A binder at this site had to cover exposed hydrophobic side chains while also accommodating the acidic and basic groups around them, which are costly to strip of water unless they find a partner. The target was a bacterial polymerase nucleotidyl transferase domain-containing protein, and the binder was a 90-residue minibinder. Every structure and outcome described here was computed, and no binding was tested in the laboratory.

Target sequence: MKKTPNISLKEIEKYSREIAEKFHPEQIILFGSHAYGEATPDSDVDLLVVMEFVGRPVDKSYEIRRSTKSPFPLDLLVRRPSDLQRRIELGDFFLKEIMERGKVLL

Starting binder sequence: MSEFDLFYRKASRRSPEAKRFLDELARRHGRPEEIPASVAQQAVRLFERGFRIEVEGPAGNGAIRLEESGDEAVIEDPEVKLKVVARRVQ

Computed backbone of the complex, before any changes:
């Protein structure tokens, strides 16, 4: 009888390499419970992909998800580098926490 | 997925009331995918502390801010062009 283990960092890193190969982002950052040592077996994997793109971030996020095969429940955010920097300068604590506590995978 | 979608899903699992509050915020804004998680998170935290939305208005200039004074709290985000005024009830 097996317990359901937490999703491993190695599995997350493997998936991030697929994103890197297909989309060539500037950064991929793991955030949320898997990055902060709070994960449970039910926790989604939370990734921030930092890259240049045209159009809406939600559409780019959808494109990445469609083009890759995540082996786990995934929350995927996409931000342009300049937009990320601007939001941090404005005091956006959500994005600041990601950049301060997140784990850079790429 | 947007920052709002991510936070909305996590918050909705915790509270049907938080879900209704975020639904109203999304409806008022009209483009919920543009609502930052920082705004949504602060709004839900205020809601959980007994605050309710009383009025919305145009945002001020400058930085993102949350200000609390007595029974009133204000969340502003100049890029969202949204100001949420909440007031503690009871």
């Amino acid at each position: 009888m097996k317990k359901t283990p937490n999703i491993s960092l190695k599995e997350i890193e493997k998936y991030s390499r697929e994103i890197a190969e297909k989309f060539h982002p500037e950064q991929i950052i793991l955030f949320g419970s898997h990055a902060y040592g709070e994960a449970t077996p039910d926790s989604d994997v939370d990734l921030l992909v930092v890259m240049e793109f045209v159009g809406r971030p939600v559409d780019k996020s959808y494109e990445i998800r469609r083009s890759t095969k995540s082996p786990f429940p995934l929350d995927l955010l996409v931000r342009r580098p300049s937009d990320l920097q601007r939001r941090i300068e404005l005091g956006d604590f959500f994005l600041k926490e990601i950049m301060e506590r997140g784990k850079v995978l790429l | 997925m947007s920052e709002f979608d991510l936070f909305y899903r996590k918050a909705s699992r915790r509270s049907p009331e938080a879900k209704r509050f975020l639904d109203e915020l999304a409806r008022r804004h009209g483009r919920p995918e543009e609502i930052p998680a920082s705004v949504a998170q602060q709004a839900v935290r205020l809601f959980e502390r007994g605050f309710r939305i009383e009025v919305e208005g145009p945002a001020g200039n400058g930085a993102i801010r949350l200000e609390e004074s007595g029974d009133e709290a204000v969340i502003e985000d100049p890029e969202v062009k949204l100001k949420v005024v909440a007031r503690r009830v009871q």

Each variant was made from, and compared with, the best design up to that point, called the parent sequence. All mutations were in the binder.

The first variant combined p.Leu6Trp, p.Pro36Gln, p.Ser38Lys and p.Gln41Phe. Leu6, in helix 1, lay against target Phe31, Asp75 and Leu77, the loop residue Pro36 grazed target Arg87 and Asp92, and Ser38 and Gln41, in helix 3, rested on target Phe93. Computed binding fell sharply, and the starting design remained the parent. No reliable complex emerged. The larger side chains may have crowded the interface, but none could be singled out.

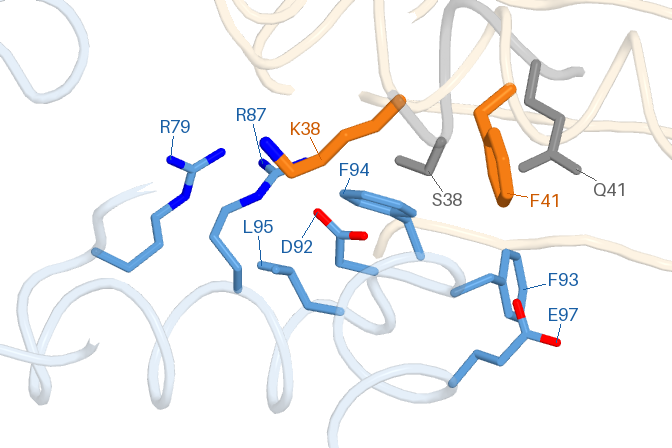
Mutations p.Ser38Lys and p.Gln41Phe are shown near target Asp92, Phe93 and Phe94, with old side chains in gray, new ones in orange and target residues in blue. Only one of the repeated predictions is pictured each time, with dashes for its possible hydrogen bonds; some don't hold up in repeat predictions, and the text doesn't count them.

The mutations p.Val39Ala and p.Gln42Leu both fell in helix 3, where Val39 had no lasting target contact and Gln42 touched target Phe93. By the model, this variant was more likely to bind, and it became the parent sequence. Ala39 stayed out of the interface, while Leu42 kept the Phe93 contact. Leucine plausibly suited the aromatic ring better than a polar amide did, although the two mutations were not separated.

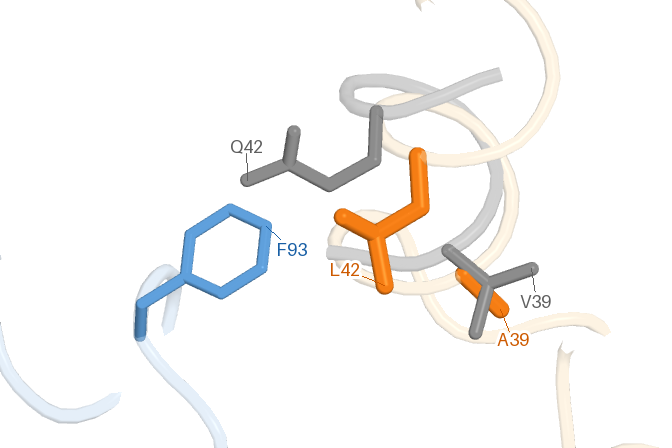
Mutations p.Gln42Leu and p.Val39Ala are shown with target Phe93.

Next, p.Arg9Gln replaced a helix 1 arginine that formed salt bridges with target Asp44 and Asp75. Computed binding dropped steeply, and the mutation was discarded. The binder could no longer be placed with confidence. Glutamine can donate hydrogen bonds but is shorter and uncharged, so it probably could not compensate the neighboring carboxylates.

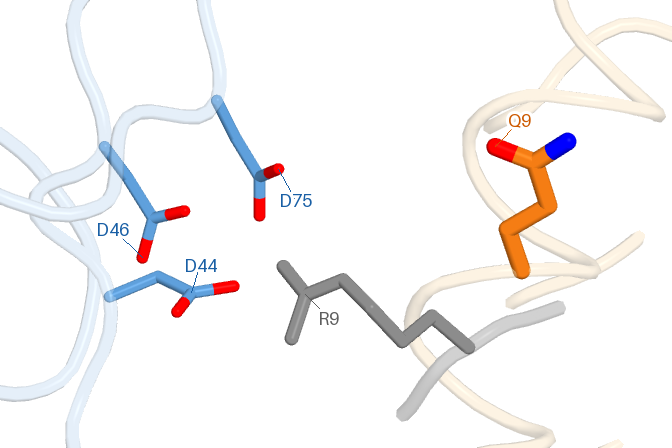
Mutation p.Arg9Gln is shown with target Asp44, Asp46 and Asp75.

In the pair p.Ser38Glu and p.Asp77Glu, the serine had rested on target Phe93, and the aspartate, in strand 3, had formed a salt bridge with target Arg87. The model rated this variant much less likely to bind, so the parent stood. No dependable pose was found. A new acid near target Asp92 may have been repelled, or the longer side chain at 77 may have misaligned its salt bridge.

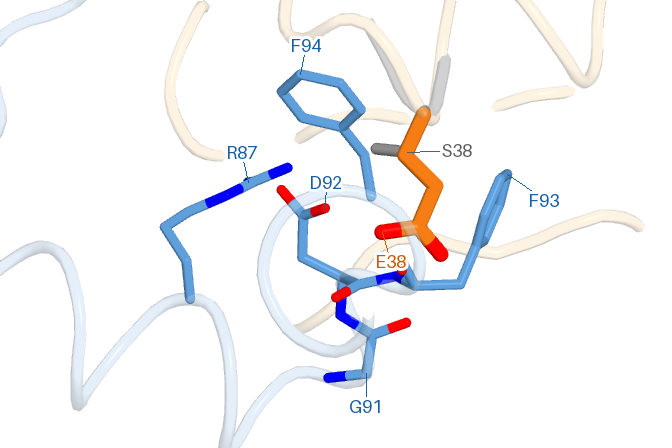
Mutation p.Ser38Glu is shown near target Asp92 and Phe93, with the variant laid onto the parent's pose.

The mutation p.Glu79Lys reversed the charge of a loop residue that paired with target Arg79 and Arg86 and lay against target Arg87. Computed binding went far down, and the glutamate was retained. Lys79 reached target Asp83 but sat close to the like charge of Arg86, and binder Ile64 lost its backbone hydrogen bond to target Leu90. The new salt bridge apparently could not make up for placing a cation among arginines.

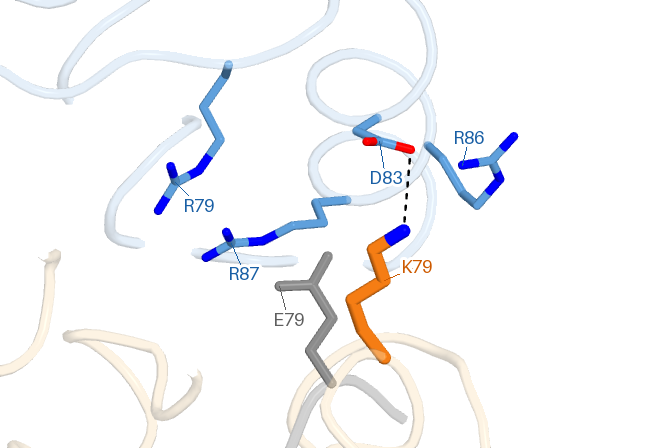
Mutation p.Glu79Lys is shown with target Arg79, Asp83, Arg86 and Arg87.

Another variant carried p.Glu3Asp, p.Pro36Phe, p.Ser38Asn and p.Glu79Arg. Glu3, in helix 1, bridged to target Arg79 and lay along target Leu77 and Phe94, near Asp92. Pro36 touched target Arg87, Ser38 touched target Phe93, and Glu79 faced the target's arginines. Binding became far less likely by the model, and nothing was kept. With no trustworthy pose, the cause was uncertain, but a positive charge at 79 had already been unfavorable alone.

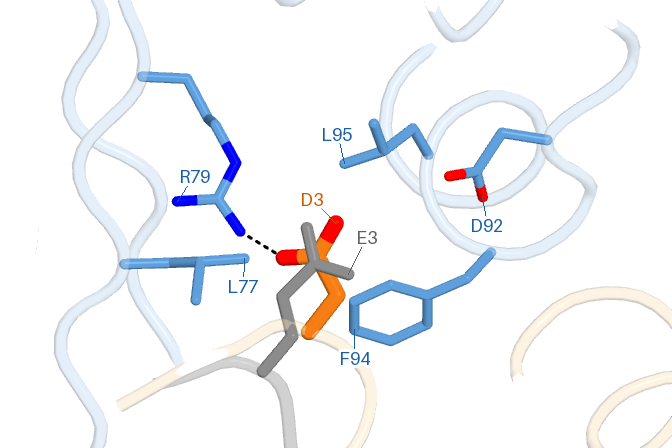
Mutation p.Glu3Asp is shown with target Leu77, Arg79, Asp92 and Phe94.

The set p.Glu3Arg, p.Ser38Glu, p.Ala63Leu and p.Glu79Tyr again altered both arginine-paired glutamates and the serine on target Phe93, along with a loop alanine that brushed target Leu90. A large fall in computed binding left the parent in place. The complex was not confidently predicted. Removing both acids from a basic surface was a plausible cause, though the other mutations may have contributed.

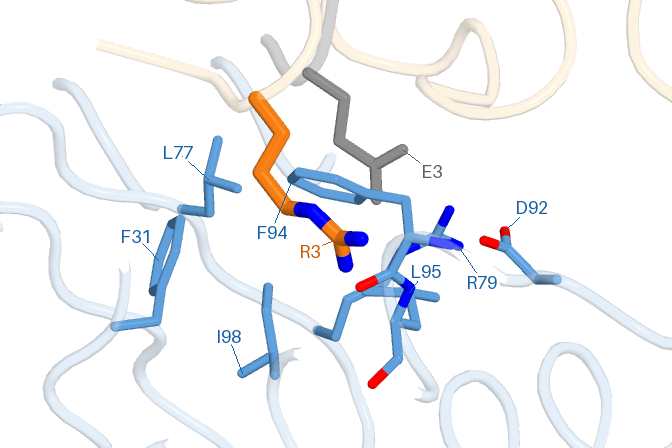
Mutation p.Glu3Arg is shown near target Leu77, Arg79, Asp92 and Phe94, with the variant laid onto the parent's pose.

The mutations p.Lys10Arg, p.Ala37Ile, p.Ser38Asp and p.Gly62Ser were then made together. Lys10, in helix 1, paired with target Asp46, while Ala37 and Ser38, in helix 3, met target Phe94 and Phe93, respectively. The loop residue Gly62 only skimmed target Leu90. This variant was much less likely to bind, by the model, and was dropped. It had no well-defined pose, perhaps because isoleucine crowded Phe94 or the new acid repelled target Asp92.

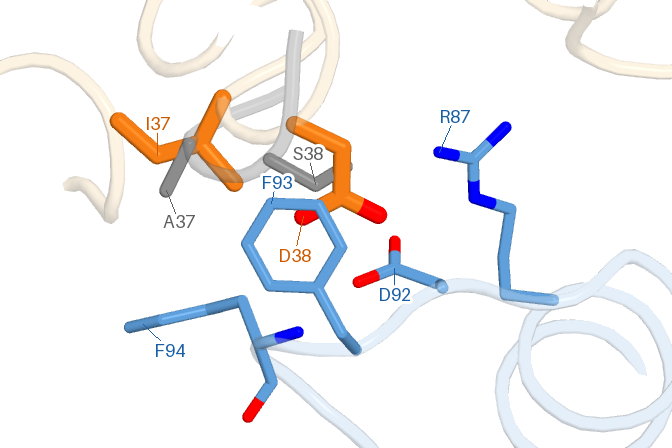
Mutations p.Ser38Asp and p.Ala37Ile are shown near target Asp92, Phe93 and Phe94, with the variant laid onto the parent's pose.

A further variant joined p.Leu6Tyr, p.Phe21Gly, p.Gly57Glu and p.Ala63Pro. Leu6 lay on target Phe31, Asp75 and Leu77, and Ala63 brushed target Leu90. Phe21, in helix 2, and Gly57, in a loop, had no persistent target contact. Computed binding went up, and all four mutations passed into the parent sequence. Tyr6 lay against target Phe31, Asp46, Asp75 and Phe94 and hydrogen-bonded to Asp46, whose salt bridge with binder Lys10 was lost. The other new residues made little or no contact. A ring tipped with a hydroxyl seemed well matched to this aromatic and acidic patch, though its effect was not isolated.

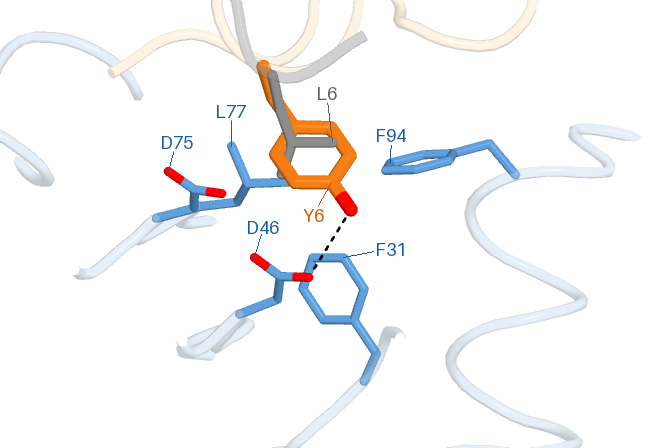
Mutation p.Leu6Tyr is shown with target Phe31, Asp46, Asp75, Leu77 and Phe94.

The pair p.His29Phe and p.Gln41Met changed a helix 2 histidine without steady target contacts and a glutamine that touched target Phe93. The model judged the variant more likely to bind, making it the new parent. Phe29 remained off the interface, Met41 covered both target Phe93 and Phe94, and binder Lys10 regained target Asp46. Flexible, nonpolar methionine may have fitted the rings especially well, although an indirect effect of Phe29 could not be excluded.

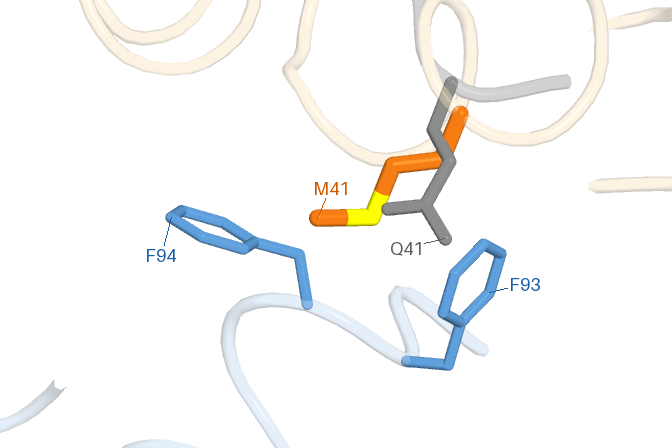
Mutation p.Gln41Met is shown with target Phe93 and Phe94.

Next came p.Ser38Asn, p.Leu42Arg, p.Pro63Glu and p.Ile64Val. Ser38 and Leu42 rested on target Phe93, and Pro63 grazed target Leu90. Ile64, in the same loop, touched target Leu90 and Asp92 and shared a backbone hydrogen bond with Leu90. Computed binding was essentially unchanged, and the parent was kept. Asn38 and Arg42 both stayed on Phe93, with Asn38 also hydrogen-bonding to Asp92. Glu63 made only slight contact, and Val64 preserved the backbone bond. The main contacts thus survived, which probably explained the tolerance.

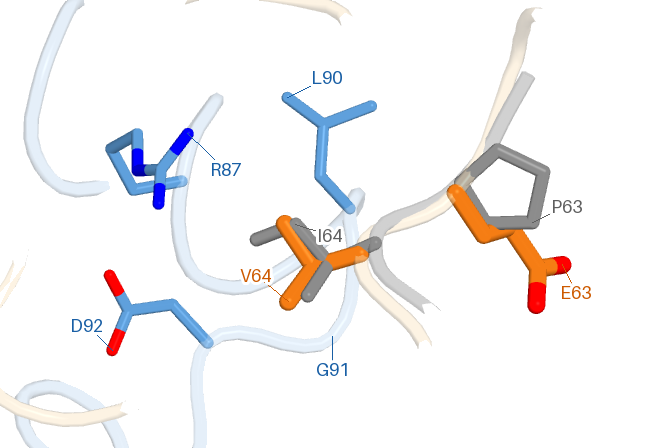
Mutations p.Ile64Val and p.Pro63Glu are shown with target Arg87, Leu90, Gly91 and Asp92.

The mutations p.Ser2Arg and p.Lys10His replaced a serine near the N terminus that lightly touched target Val58 and Leu77, and the lysine that bridged target Asp46 and Asp75. By the model, binding was far less likely, and neither was adopted. The binder shifted, leaving Arg2 just touching target Asp75 and His10 on target Phe93, while binder Tyr6 left target Phe31. Histidine, shorter and mostly neutral, may have failed to hold helix 1 on the aspartates, though Arg2 could also have displaced it.

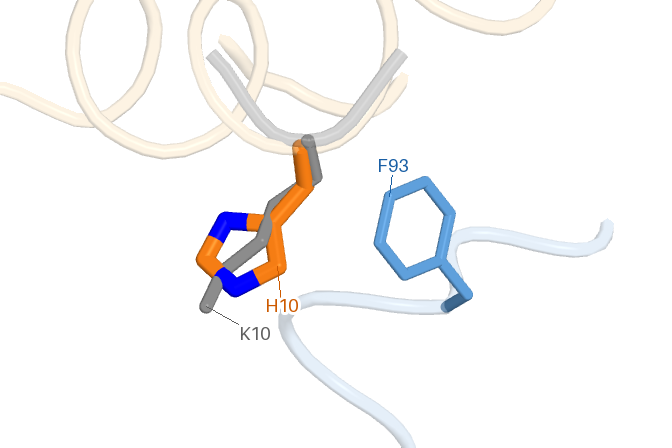
Mutation p.Lys10His is shown with target Phe93, with the parent binder laid onto the new pose.

On its own, p.Gly62Leu altered the loop glycine that skimmed target Leu90. Computed binding declined markedly, so the glycine stayed. Leu62 made no stable target contact, and the contacts did not explain the loss. The loop may have needed a backbone conformation that glycine adopts most easily.

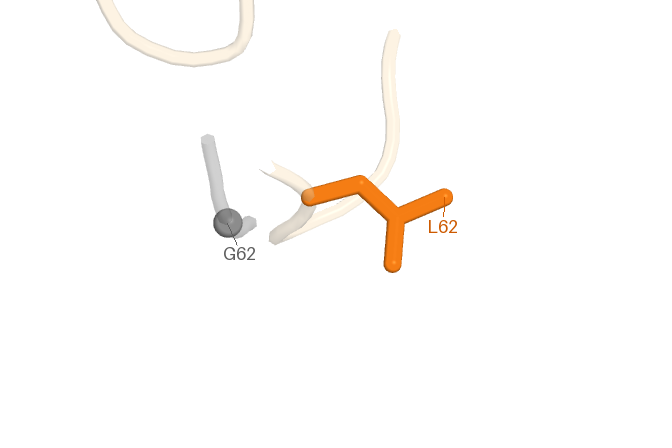
Mutation p.Gly62Leu is shown, with no target residue close enough to be drawn.

The mutation p.Val84Ile added a methylene group to a strand 4 residue with no sustained target contact. The variant was more likely to bind, by the model, and replaced the parent sequence. Ile84 also stayed clear of the target, so contacts offered no explanation. Better packing within the binder was one possibility.

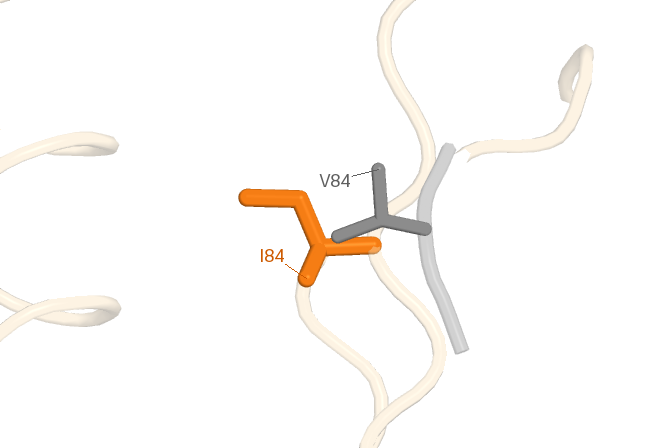
Mutation p.Val84Ile is shown, with no target residue near enough to appear.

In the variant with p.Ser2Leu, p.Tyr6Phe, p.Arg9Ala and p.Ser38Phe, Ser2 had grazed target Val58 and Leu77, and Tyr6 had hydrogen-bonded to target Asp46. Arg9 had bridged target Asp44 and Asp75, and Ser38 had touched target Phe93. Computed binding went down substantially, and the set was rejected. Leu2 settled on Val58, and Phe38 spread over target Asp92, Phe93 and Phe94. However, Phe6 lacked the hydrogen bond, Ala9 had no steady contact, and binder Met1 lost its hold on the target. The added nonpolar contact apparently did not offset these losses, consistent with the earlier removal of Arg9.

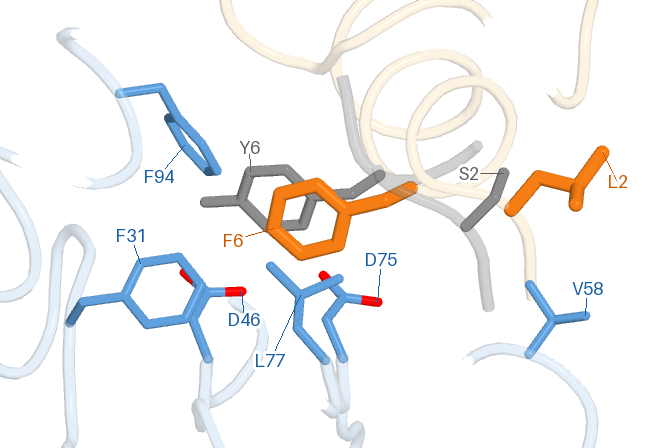
Mutations p.Tyr6Phe and p.Ser2Leu are shown with target Phe31, Asp46, Val58, Asp75, Leu77 and Phe94.

The pair p.Ser2Ala and p.Leu42Tyr changed the serine beside target Val58 and Leu77 and the leucine on target Phe93. The model found this variant much less likely to bind, and the parent was retained. Ala2 kept the same faint contacts, but Tyr42 lost Phe93, which binder Leu66 now touched. Since glutamine, leucine and arginine had all reached Phe93, the rigid ring may have fitted poorly, although the loss of the serine hydroxyl was not tested separately.

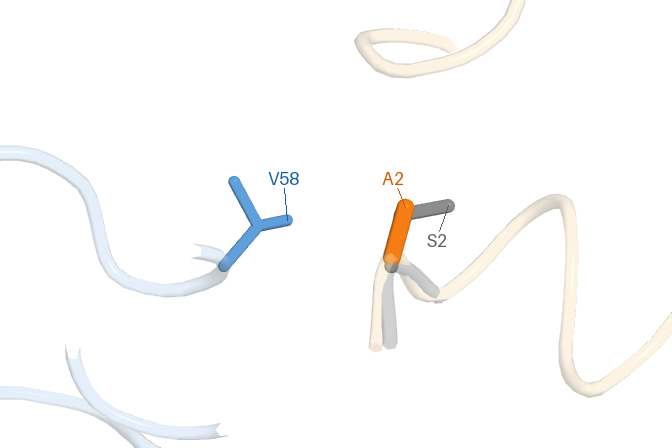
Mutation p.Ser2Ala is shown with target Val58.

The best design carried p.Leu6Tyr, p.Phe21Gly, p.His29Phe, p.Val39Ala, p.Gln41Met, p.Gln42Leu, p.Gly57Glu, p.Ala63Pro and p.Val84Ile. By the model, it was far more likely to bind than the starting design, and its interface was predicted with confidence.

Final binder sequence: MSEFDYFYRKASRRSPEAKRGLDELARRFGRPEEIPASAAMLAVRLFERGFRIEVEEPAGNGPIRLEESGDEAVIEDPEVKLKIVARRVQ

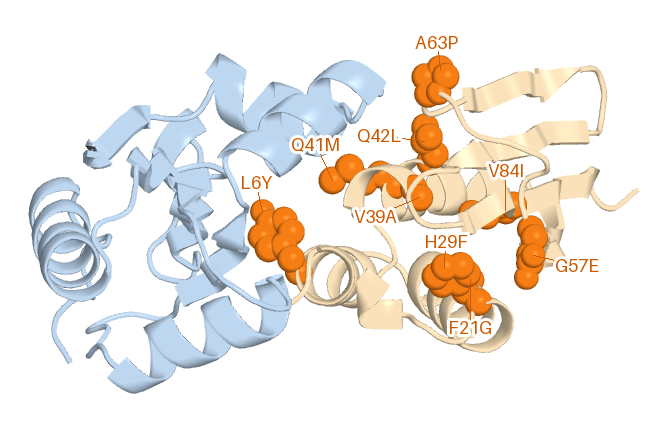
The whole final complex is shown with the target in pale blue, the binder in pale orange and the side chains that differ from the start as orange spheres.

Overall, the predictions favored a binder that matched the target's charges patch by patch. Binder Arg9 and Lys10 met target Asp44, Asp46 and Asp75, while binder Glu3, Asp77 and Glu79 met target Arg79, Arg86 and Arg87. Single mutations supported the cation at 9 and the acid at 79 most directly. The best design also placed tyrosine at 6, between the target's aromatic rings and Asp46, and used Ala37, Ser38, Met41 and Leu42 to cover target Phe93 and Phe94. Its loop bonded to target Leu90 through the backbone of residue 64. Glycine was preferred at 62 and isoleucine at 84, for reasons the contacts did not reveal. The predictions argued against neutralizing or reversing the paired charges and, less firmly because these mutations came in groups, against charged residues at 38 and aromatic rings on helix 3.